Improving an antibody Fv against a bacterial HNH nuclease domain-containing protein

Target, the HNH nuclease domain-containing protein: MAFSEETIQQVWEKATPVAGNDPAVWRQDQCKAWIGRRFYGNRNSEYGWEIDHIVPVSKGGTDNLSNLRPLQWDNNASRQNDRLVCKITASGTHNTEK

Starting Fv, with heavy (HC) and light (LC) chains each numbered sequentially: VH: QVQLQESGPGLVKPSETLSLTCTVSGGSVTGFRSVWGWIRQPPGKGLEWIGSINYSRYPSYNPSLKSRVTISVDTSKNQFSLKMNSMTAADTAVYYCARLSHLSSESLPDYAVIVFDYWGQGTLVTVSS VL: QSALTQPPSVSGAPGQRVAISCTGSSASISVENDVHWYQQLPRTAPKLLIYGNNKRPSGVPDRFSGSQSGTSASLVITGLQPEDEADYFCQSYDTSQRAFVFGTGTKVTVL

Co-folded model of the target and the binder:
């Protein structure tokens, strides 16, 4: 289901700011992968990101903000057995596979 | 030096499924940052993005077409494919496959500019009984 | 799906300047949503002409230039040549639709 623009922004604000970069535009996910605010939901960009349920919905996770995190889309898709598997991370000015 | 070539039928009957394949040479369909797309152009009209598929085989679709489109990759043949159900006369168009390339943004983070810079020749698909 | 709006046609004599507008919304054209331009010669596939609002790929003459302001973009051709007679399309990514969107297209006629 689609999240509201308000929820998307709140989840974005949970991502890690990086010194020297405008935090309204660029941040990093929990795997330290670069994500761009304008690339929300865009799997055509390496900077695309999505909202992940920390506790999956299938296991009773809710849409409460405390249960939501921003993840680069491939980090989100690479989740195994409900564990975050960090496939993508920053390499200087761009992302790379770990 | 990446080259793309569409293949598939030129004529499809109404209500049937279109299947097109794009053969990629001079590069791999599974390379990191590789994104492959389908675009169509009705005769004498503009361009419409149908969808694309990334290096991890996750597709993205134009919302207006999403319910009847499937894009997939065959890594053993270095190909990607379009399947479009429930074809109508309005779907008559030239169908292009293309590569989405990530170009330098001249800022940090880099390579944030995404363009369609490699295109196949296009194949005309006519929907007619 | 919303298209970016372009004039259907523009024309000019050889050597003249023509401009092509491309109008979107705040979701499709902004300081954070770049505009790209493609040239399509008759019976050929589109070719990237301008990217990132104003950058030229290798091999594109400097008489082609682009700009973006607000929710609009512009392609300018100076020193118009007969070989510039083609269709021109702008393109961006619409963040509200999560879709790549193309302009309606502009036919440039060289008189």

All structures and effects on binding here are a prediction model's best estimates, and none has been measured.

The first step changes HC S56G and LC T95V, and predicted binding is weaker. HC S56, in CDR-H2, rests against target W73 and hydrogen bonds to target D74 and K87. Glycine has no side chain to do either job. LC position 95 only grazes target R38 before and after, so the lost serine is the likelier cause. The starting Fv remains the working design.

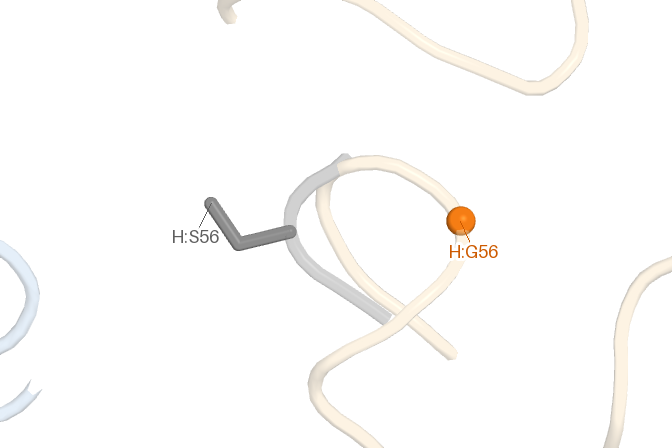
Close-up of HC S56G, with the old side chain gray and the new one orange; target residues, otherwise shown in blue, are too distant to be drawn. Here and below, any dashes link polar atoms that lie close in one sampled model; the text goes by what most predictions agree on, which may be fewer bonds.

Combining HC V35T, S52Y and L108A is predicted to be very harmful. The model can no longer place the antibody reliably, so there are no new contacts to read. In the working design, HC V35 touches target N44, HC S52 hydrogen bonds to it, and HC L108 leans on target T93. A tyrosine may be too bulky beside N44, although any of the changes could contribute. None is kept.

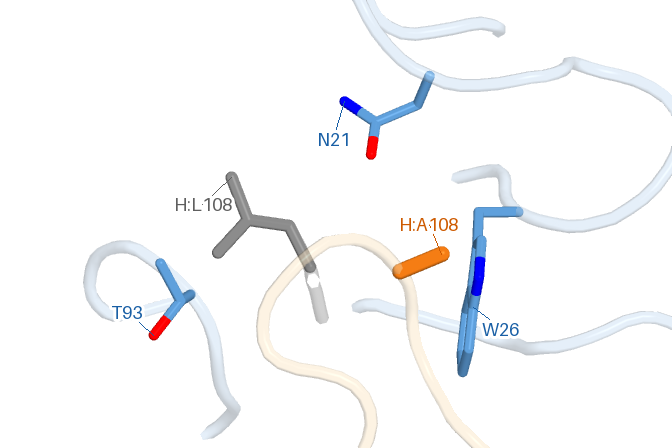
HC L108A, laid onto the earlier pose, with target N21, W26 and T93.

With HC S56P, L108D and D110T, the modelled interface deteriorates sharply. HC P56 and D108 lose their predecessors' contacts, and HC T110 trades backbone hydrogen bonds with target Y47 and T93 for one with W26. The antibody shifts, and HC Y55 lets go of target W73 and D74. Proline, like glycine, lacks the serine's hydroxyl, which may be part of the cost. The working design stands.

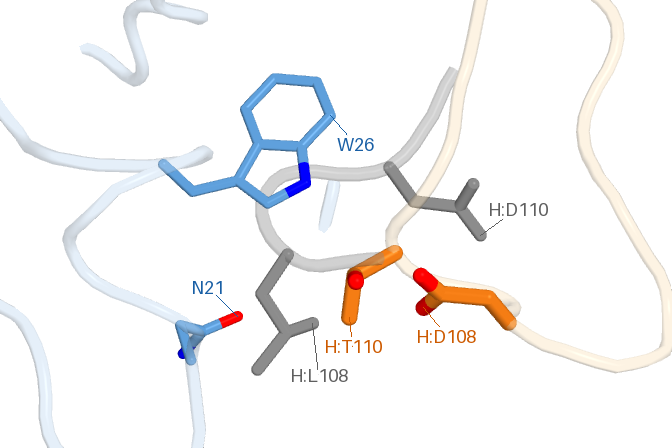
HC D110T and L108D with target N21 and W26.

The next step pairs HC Y111K with LC R98N, and the modelled interface improves. In CDR-H3, HC Y111 only brushed target Y47. The long, flexible lysine lies against target W26, Y47, T93 and H94 and hydrogen bonds to H94, while LC N98 sits more lightly on target G41 than the arginine did. HC H102 gains a hydrogen bond to target S45, and HC P109 loses its aromatic partners, so the benefit may come from the loop settling differently. Both changes enter the working design.

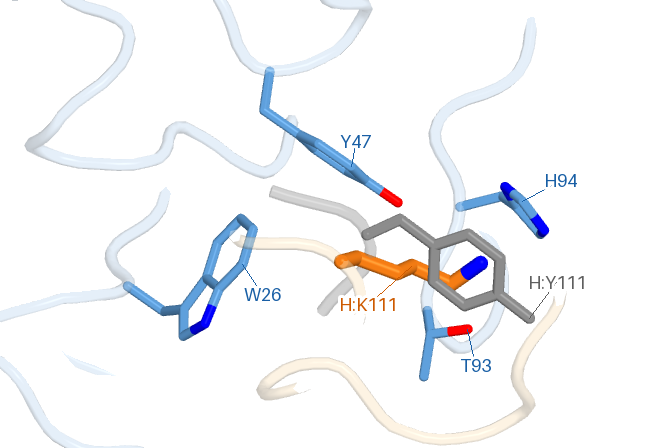
HC Y111K with target W26, Y47, T93 and H94.

HC R33L together with E106Q is predicted to impair binding severely. HC R33, in CDR-H1, forms a salt bridge with target E46 and a hydrogen bond to the backbone of target N95. Leucine touches both residues but can make neither bond, and HC K111 also loses its bond to target H94. HC position 106 stays marginal, which points to the arginine as the main loss. The pair is dropped.

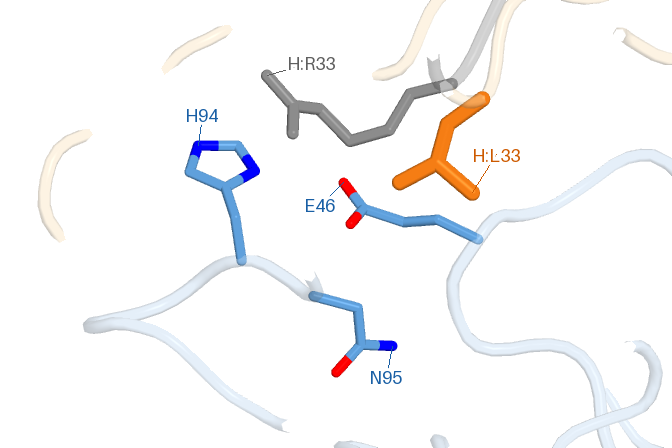
HC R33L with target E46, H94 and N95.

After HC Y55T and A112D, predicted binding is much weaker, and no dependable binding arrangement emerges. HC Y55 normally lies against target W73 and hydrogen bonds to D74, a reach threonine probably cannot match. HC A112 sits against target R38 and bonds to it through the backbone. Aspartate might seem a good partner for arginine, but it could be hard to accommodate so near the target's aromatic residues. Neither change is retained.

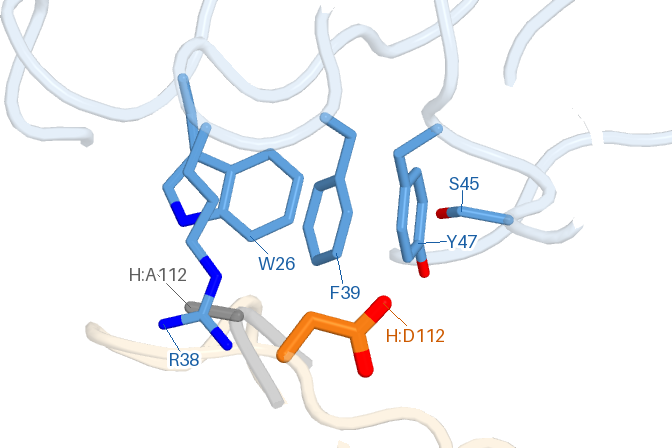
HC A112D with target W26, R38, F39, S45 and Y47.

HC R33N and K111Y are predicted to be harmful as a pair. HC N33 hydrogen bonds to target E46, but a neutral amide cannot replace the salt bridge. HC Y111 keeps none of the lysine's contacts, and HC A112 parts from target R38. The cost cannot be divided between the changes, and the working design keeps both basic residues.

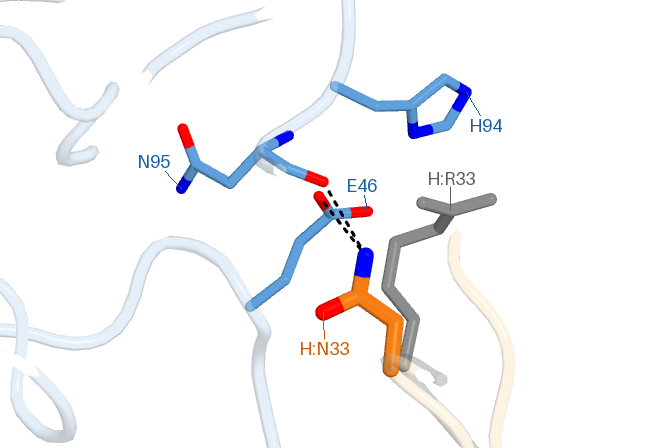
HC R33N with target E46, H94 and N95.

The following step makes HC H102E, S104T and P109L, and predicted binding is stronger. HC E102 keeps a hydrogen bond to target S45 and contact with Y47, and adds a bond to the backbone of target E46. These may outweigh the nearness of two negative charges. HC T104, with its extra methyl group, reaches target H94, whereas the serine had no lasting contact. HC L109 only skims the surface. HC A112 settles against target F39 and Y47 as HC K111 withdraws from W26 and Y47. All three changes are carried forward, with the credit shared.

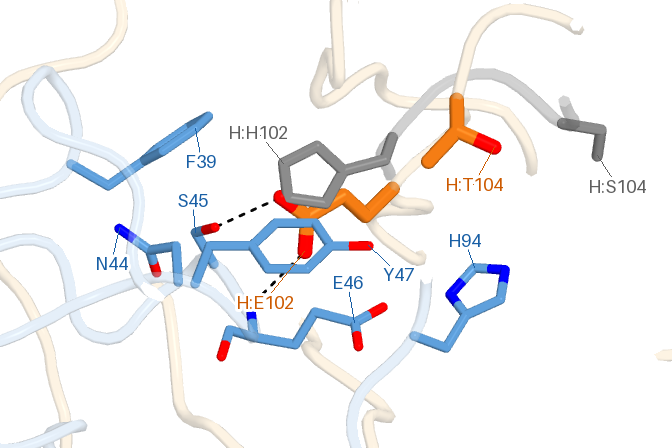
HC H102E and S104T with target F39, N44, S45, E46, Y47 and H94.

The modelled interface deteriorates with HC Y55S and L109F. The small HC S55 reaches neither target W73 nor D74, and HC F32 slips off target I88. HC F109 finds target G20 and N21, but this peripheral contact apparently does not repay the loss of the tyrosine. The working design is unchanged.

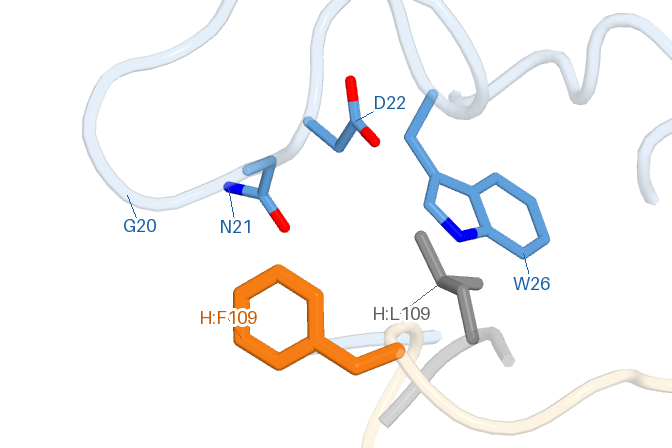
HC L109F with target G20, N21, D22 and W26.

HC F32E with R33P is predicted to impair binding greatly. The HC F32 ring normally covers target I88, N95, T96 and E97, and its neighbour HC R33 supplies the salt bridge to target E46. Neither replacement holds on to the target. Glutamate is plausibly a poor match for a patch containing both a greasy isoleucine and another glutamate, and proline offers no charge. Both are discarded.

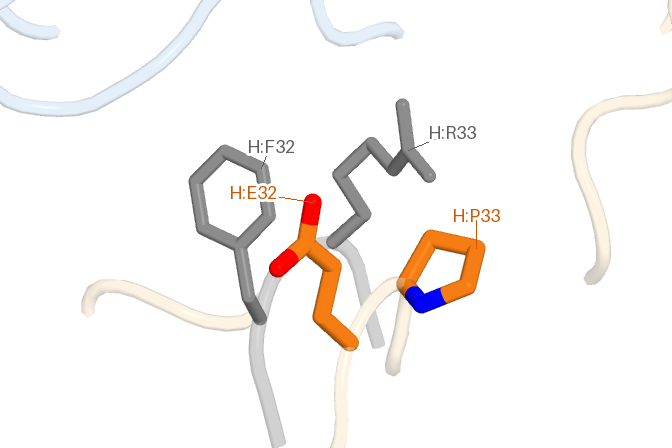
HC F32E and R33P, with no target residue near enough to be drawn.

Predicted binding is also far weaker with HC L109R and LC F100Q. HC R109 remains at the fringe, near target W26. LC F100, in CDR-L3, lies against target N44, and glutamine loses that contact while HC S52 loses its hydrogen bond to the same residue. The ring may help seat N44 between the two chains. The working design stays as it is.

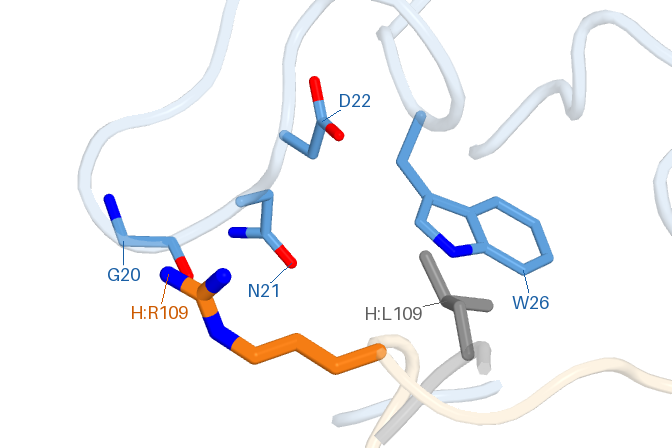
HC L109R with target G20, N21, D22 and W26.

The set HC T104E, HC L109P and LC N98R is predicted to be strongly harmful. HC E104 loses the threonine's contact with target H94. The other two changes restore starting residues, with HC P109 making a backbone hydrogen bond to target W26 and LC R98 touching target Y40. The contacts do not fully explain so large a drop, though a second acid near HC E102 could be unfavorable. The set is rejected.

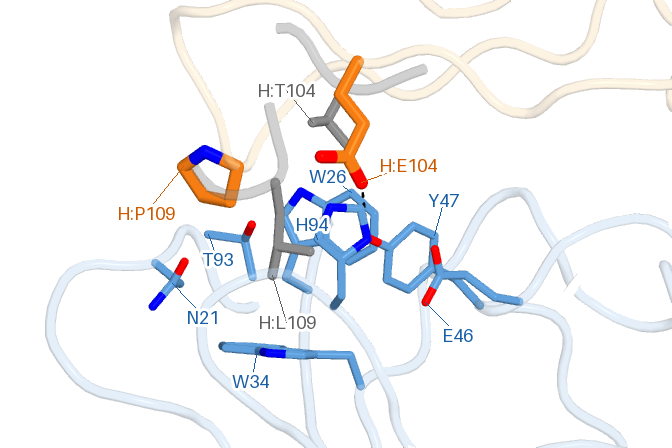
HC L109P and T104E with target W26, W34, E46, Y47, T93 and H94.

When HC N54L, Y58F and I114T are made together, the modelled interface deteriorates badly and the antibody's position becomes uncertain. HC N54 had hydrogen bonded to the backbone of target R43, which a leucine side chain cannot do. HC Y58 had lain across target R43, W73 and A77, and HC I114 against target N44 and S45. With several supports altered at once, none can be singled out. All three revert.

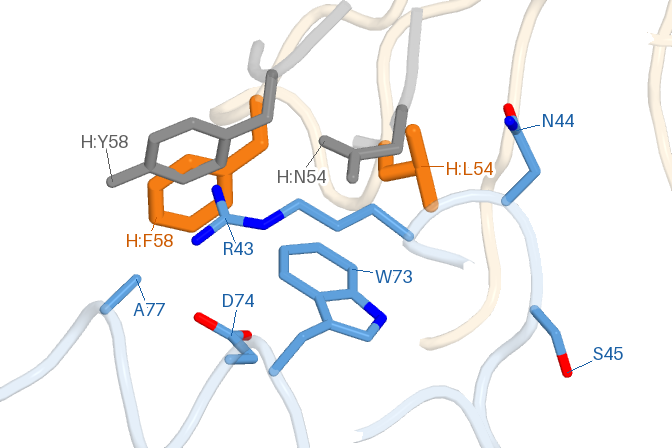
HC Y58F and N54L with target R43, N44, S45, W73, D74 and A77.

HC T104I, LC E32D and LC N98D are together predicted to impair binding. HC I104 exchanges target H94 for W26 and Y47. LC D32 preserves the backbone hydrogen bond to target R38, and LC D98 gives up only faint contacts. No clear cause stands out, and the working design is retained.

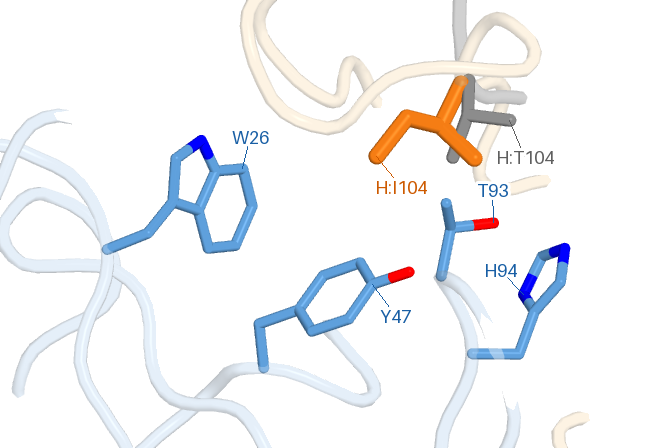
HC T104I with target W26, Y47, T93 and H94.

With HC F32Y and N54W, predicted binding is much weaker. HC Y32 gains hydrogen bonds along target N95 to E97 but leaves I88, and HC W54 spreads over target N44, S45 and E46. Meanwhile, HC V35 and S52 both lose target N44. The large indole may crowd this loop, suggesting that added contacts can cost more than they bring when they displace existing ones. Neither change is adopted.

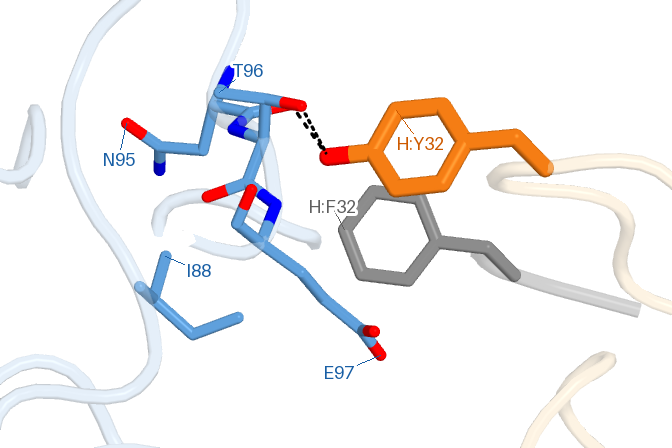
HC F32Y with target I88, N95, T96 and E97.

Another step combines HC F32Y, R33G and S60D, and it is predicted to be very harmful. Here HC Y32 keeps the phenylalanine's contacts, and HC D60 adds a hydrogen bond to target N44. HC G33, however, abandons target E46, H94 and N95, and HC S56 loses its bond to target D74. The missing arginine is again the leading suspect. The working design holds.

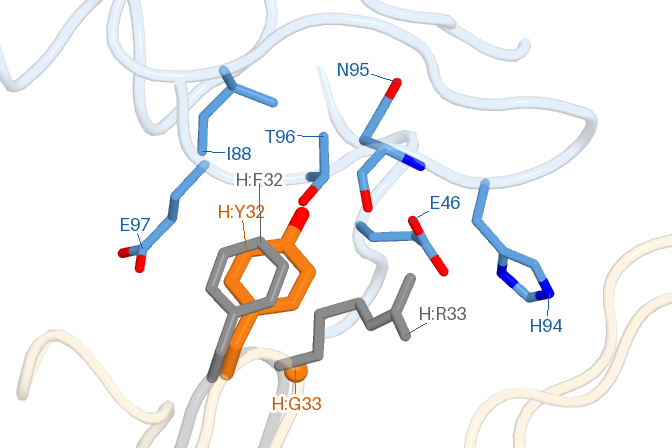
HC F32Y and R33G with target E46, I88, H94, N95, T96 and E97.

The modelled interface deteriorates steeply with HC Y58K and E102P. HC K58 still touches target W73 but loses R43 and A77, perhaps because a positive chain suits an arginine neighbour less than a flat ring does. HC P102 forfeits the hydrogen bonds to target S45 and E46, and may also distort CDR-H3. Both changes are set aside.

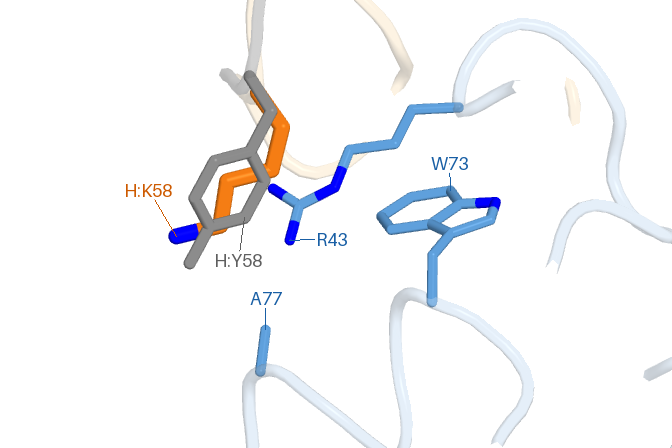
HC Y58K with target R43, W73 and A77.

HC D110S with K111Y is predicted to improve binding. Both positions have only glancing contacts before and after, but HC T104 gains a hydrogen bond to target Y47, so the benefit may lie in how the loop sits. HC K111Y was earlier part of an unfavorable pair, but HC R33 is now intact and the lysine has already lost its close contacts. Both changes join the working design.

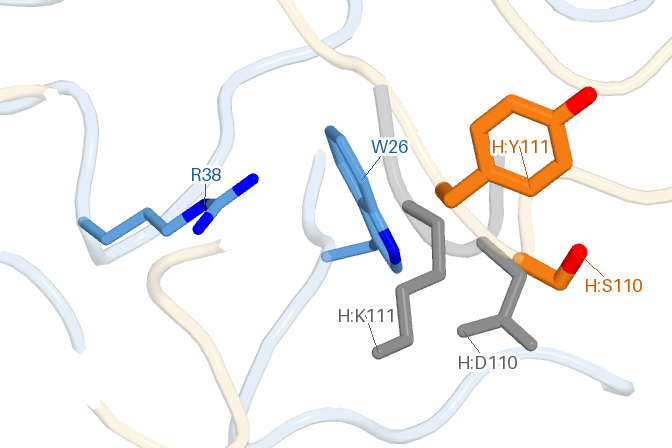
HC D110S and K111Y with target W26 and R38.

This is the best design overall, with much stronger predicted binding than the start and a confidently modelled interface. It carries HC H102E, S104T, P109L and D110S and LC R98N, while HC position 111 has returned to tyrosine.

Final Fv: VH: QVQLQESGPGLVKPSETLSLTCTVSGGSVTGFRSVWGWIRQPPGKGLEWIGSINYSRYPSYNPSLKSRVTISVDTSKNQFSLKMNSMTAADTAVYYCARLSELTSESLLSYAVIVFDYWGQGTLVTVSS VL: QSALTQPPSVSGAPGQRVAISCTGSSASISVENDVHWYQQLPRTAPKLLIYGNNKRPSGVPDRFSGSQSGTSASLVITGLQPEDEADYFCQSYDTSQNAFVFGTGTKVTVL

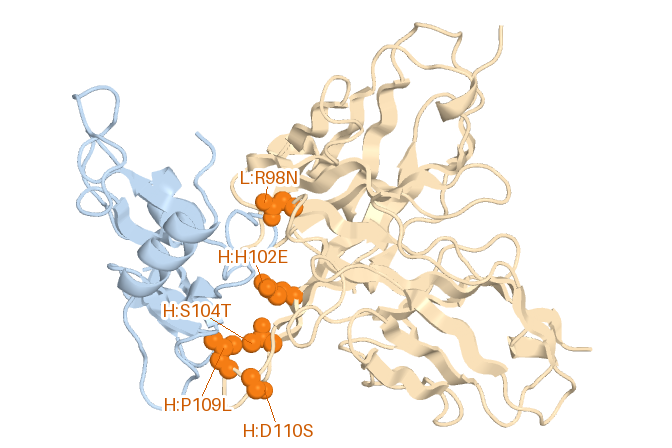
The whole final complex, with the target pale blue, the antibody pale orange and side chains that differ from the start as orange spheres.

The predictions favor a binder that keeps its CDR-H1 and CDR-H2 contacts. That means an aromatic ring at HC 32 over target I88 and N95 to E97, and arginine at HC 33 for target E46. Around target R43, W73 and D74, they favor tyrosines at HC 55 and 58 and small hydrogen-bonding residues at HC 54 and 56. Target N44 appears to want a snug surround of HC V35, S52 and I114 and LC F100.

The predicted gains come mostly with changes in CDR-H3. The favored loop has glutamate at HC 102 bonding to target S45 and the E46 backbone, threonine at HC 104 between target Y47 and H94, and leucine at HC 109 and alanine at HC 112 against the aromatic patch around target W26 and Y47. Since changes were always made in groups, these individual preferences are inferences. The predictions argue against removing the salt bridge, shrinking the CDR-H2 tyrosines, crowding target N44, and putting glycine or proline where a side chain supplies hydrogen bonds.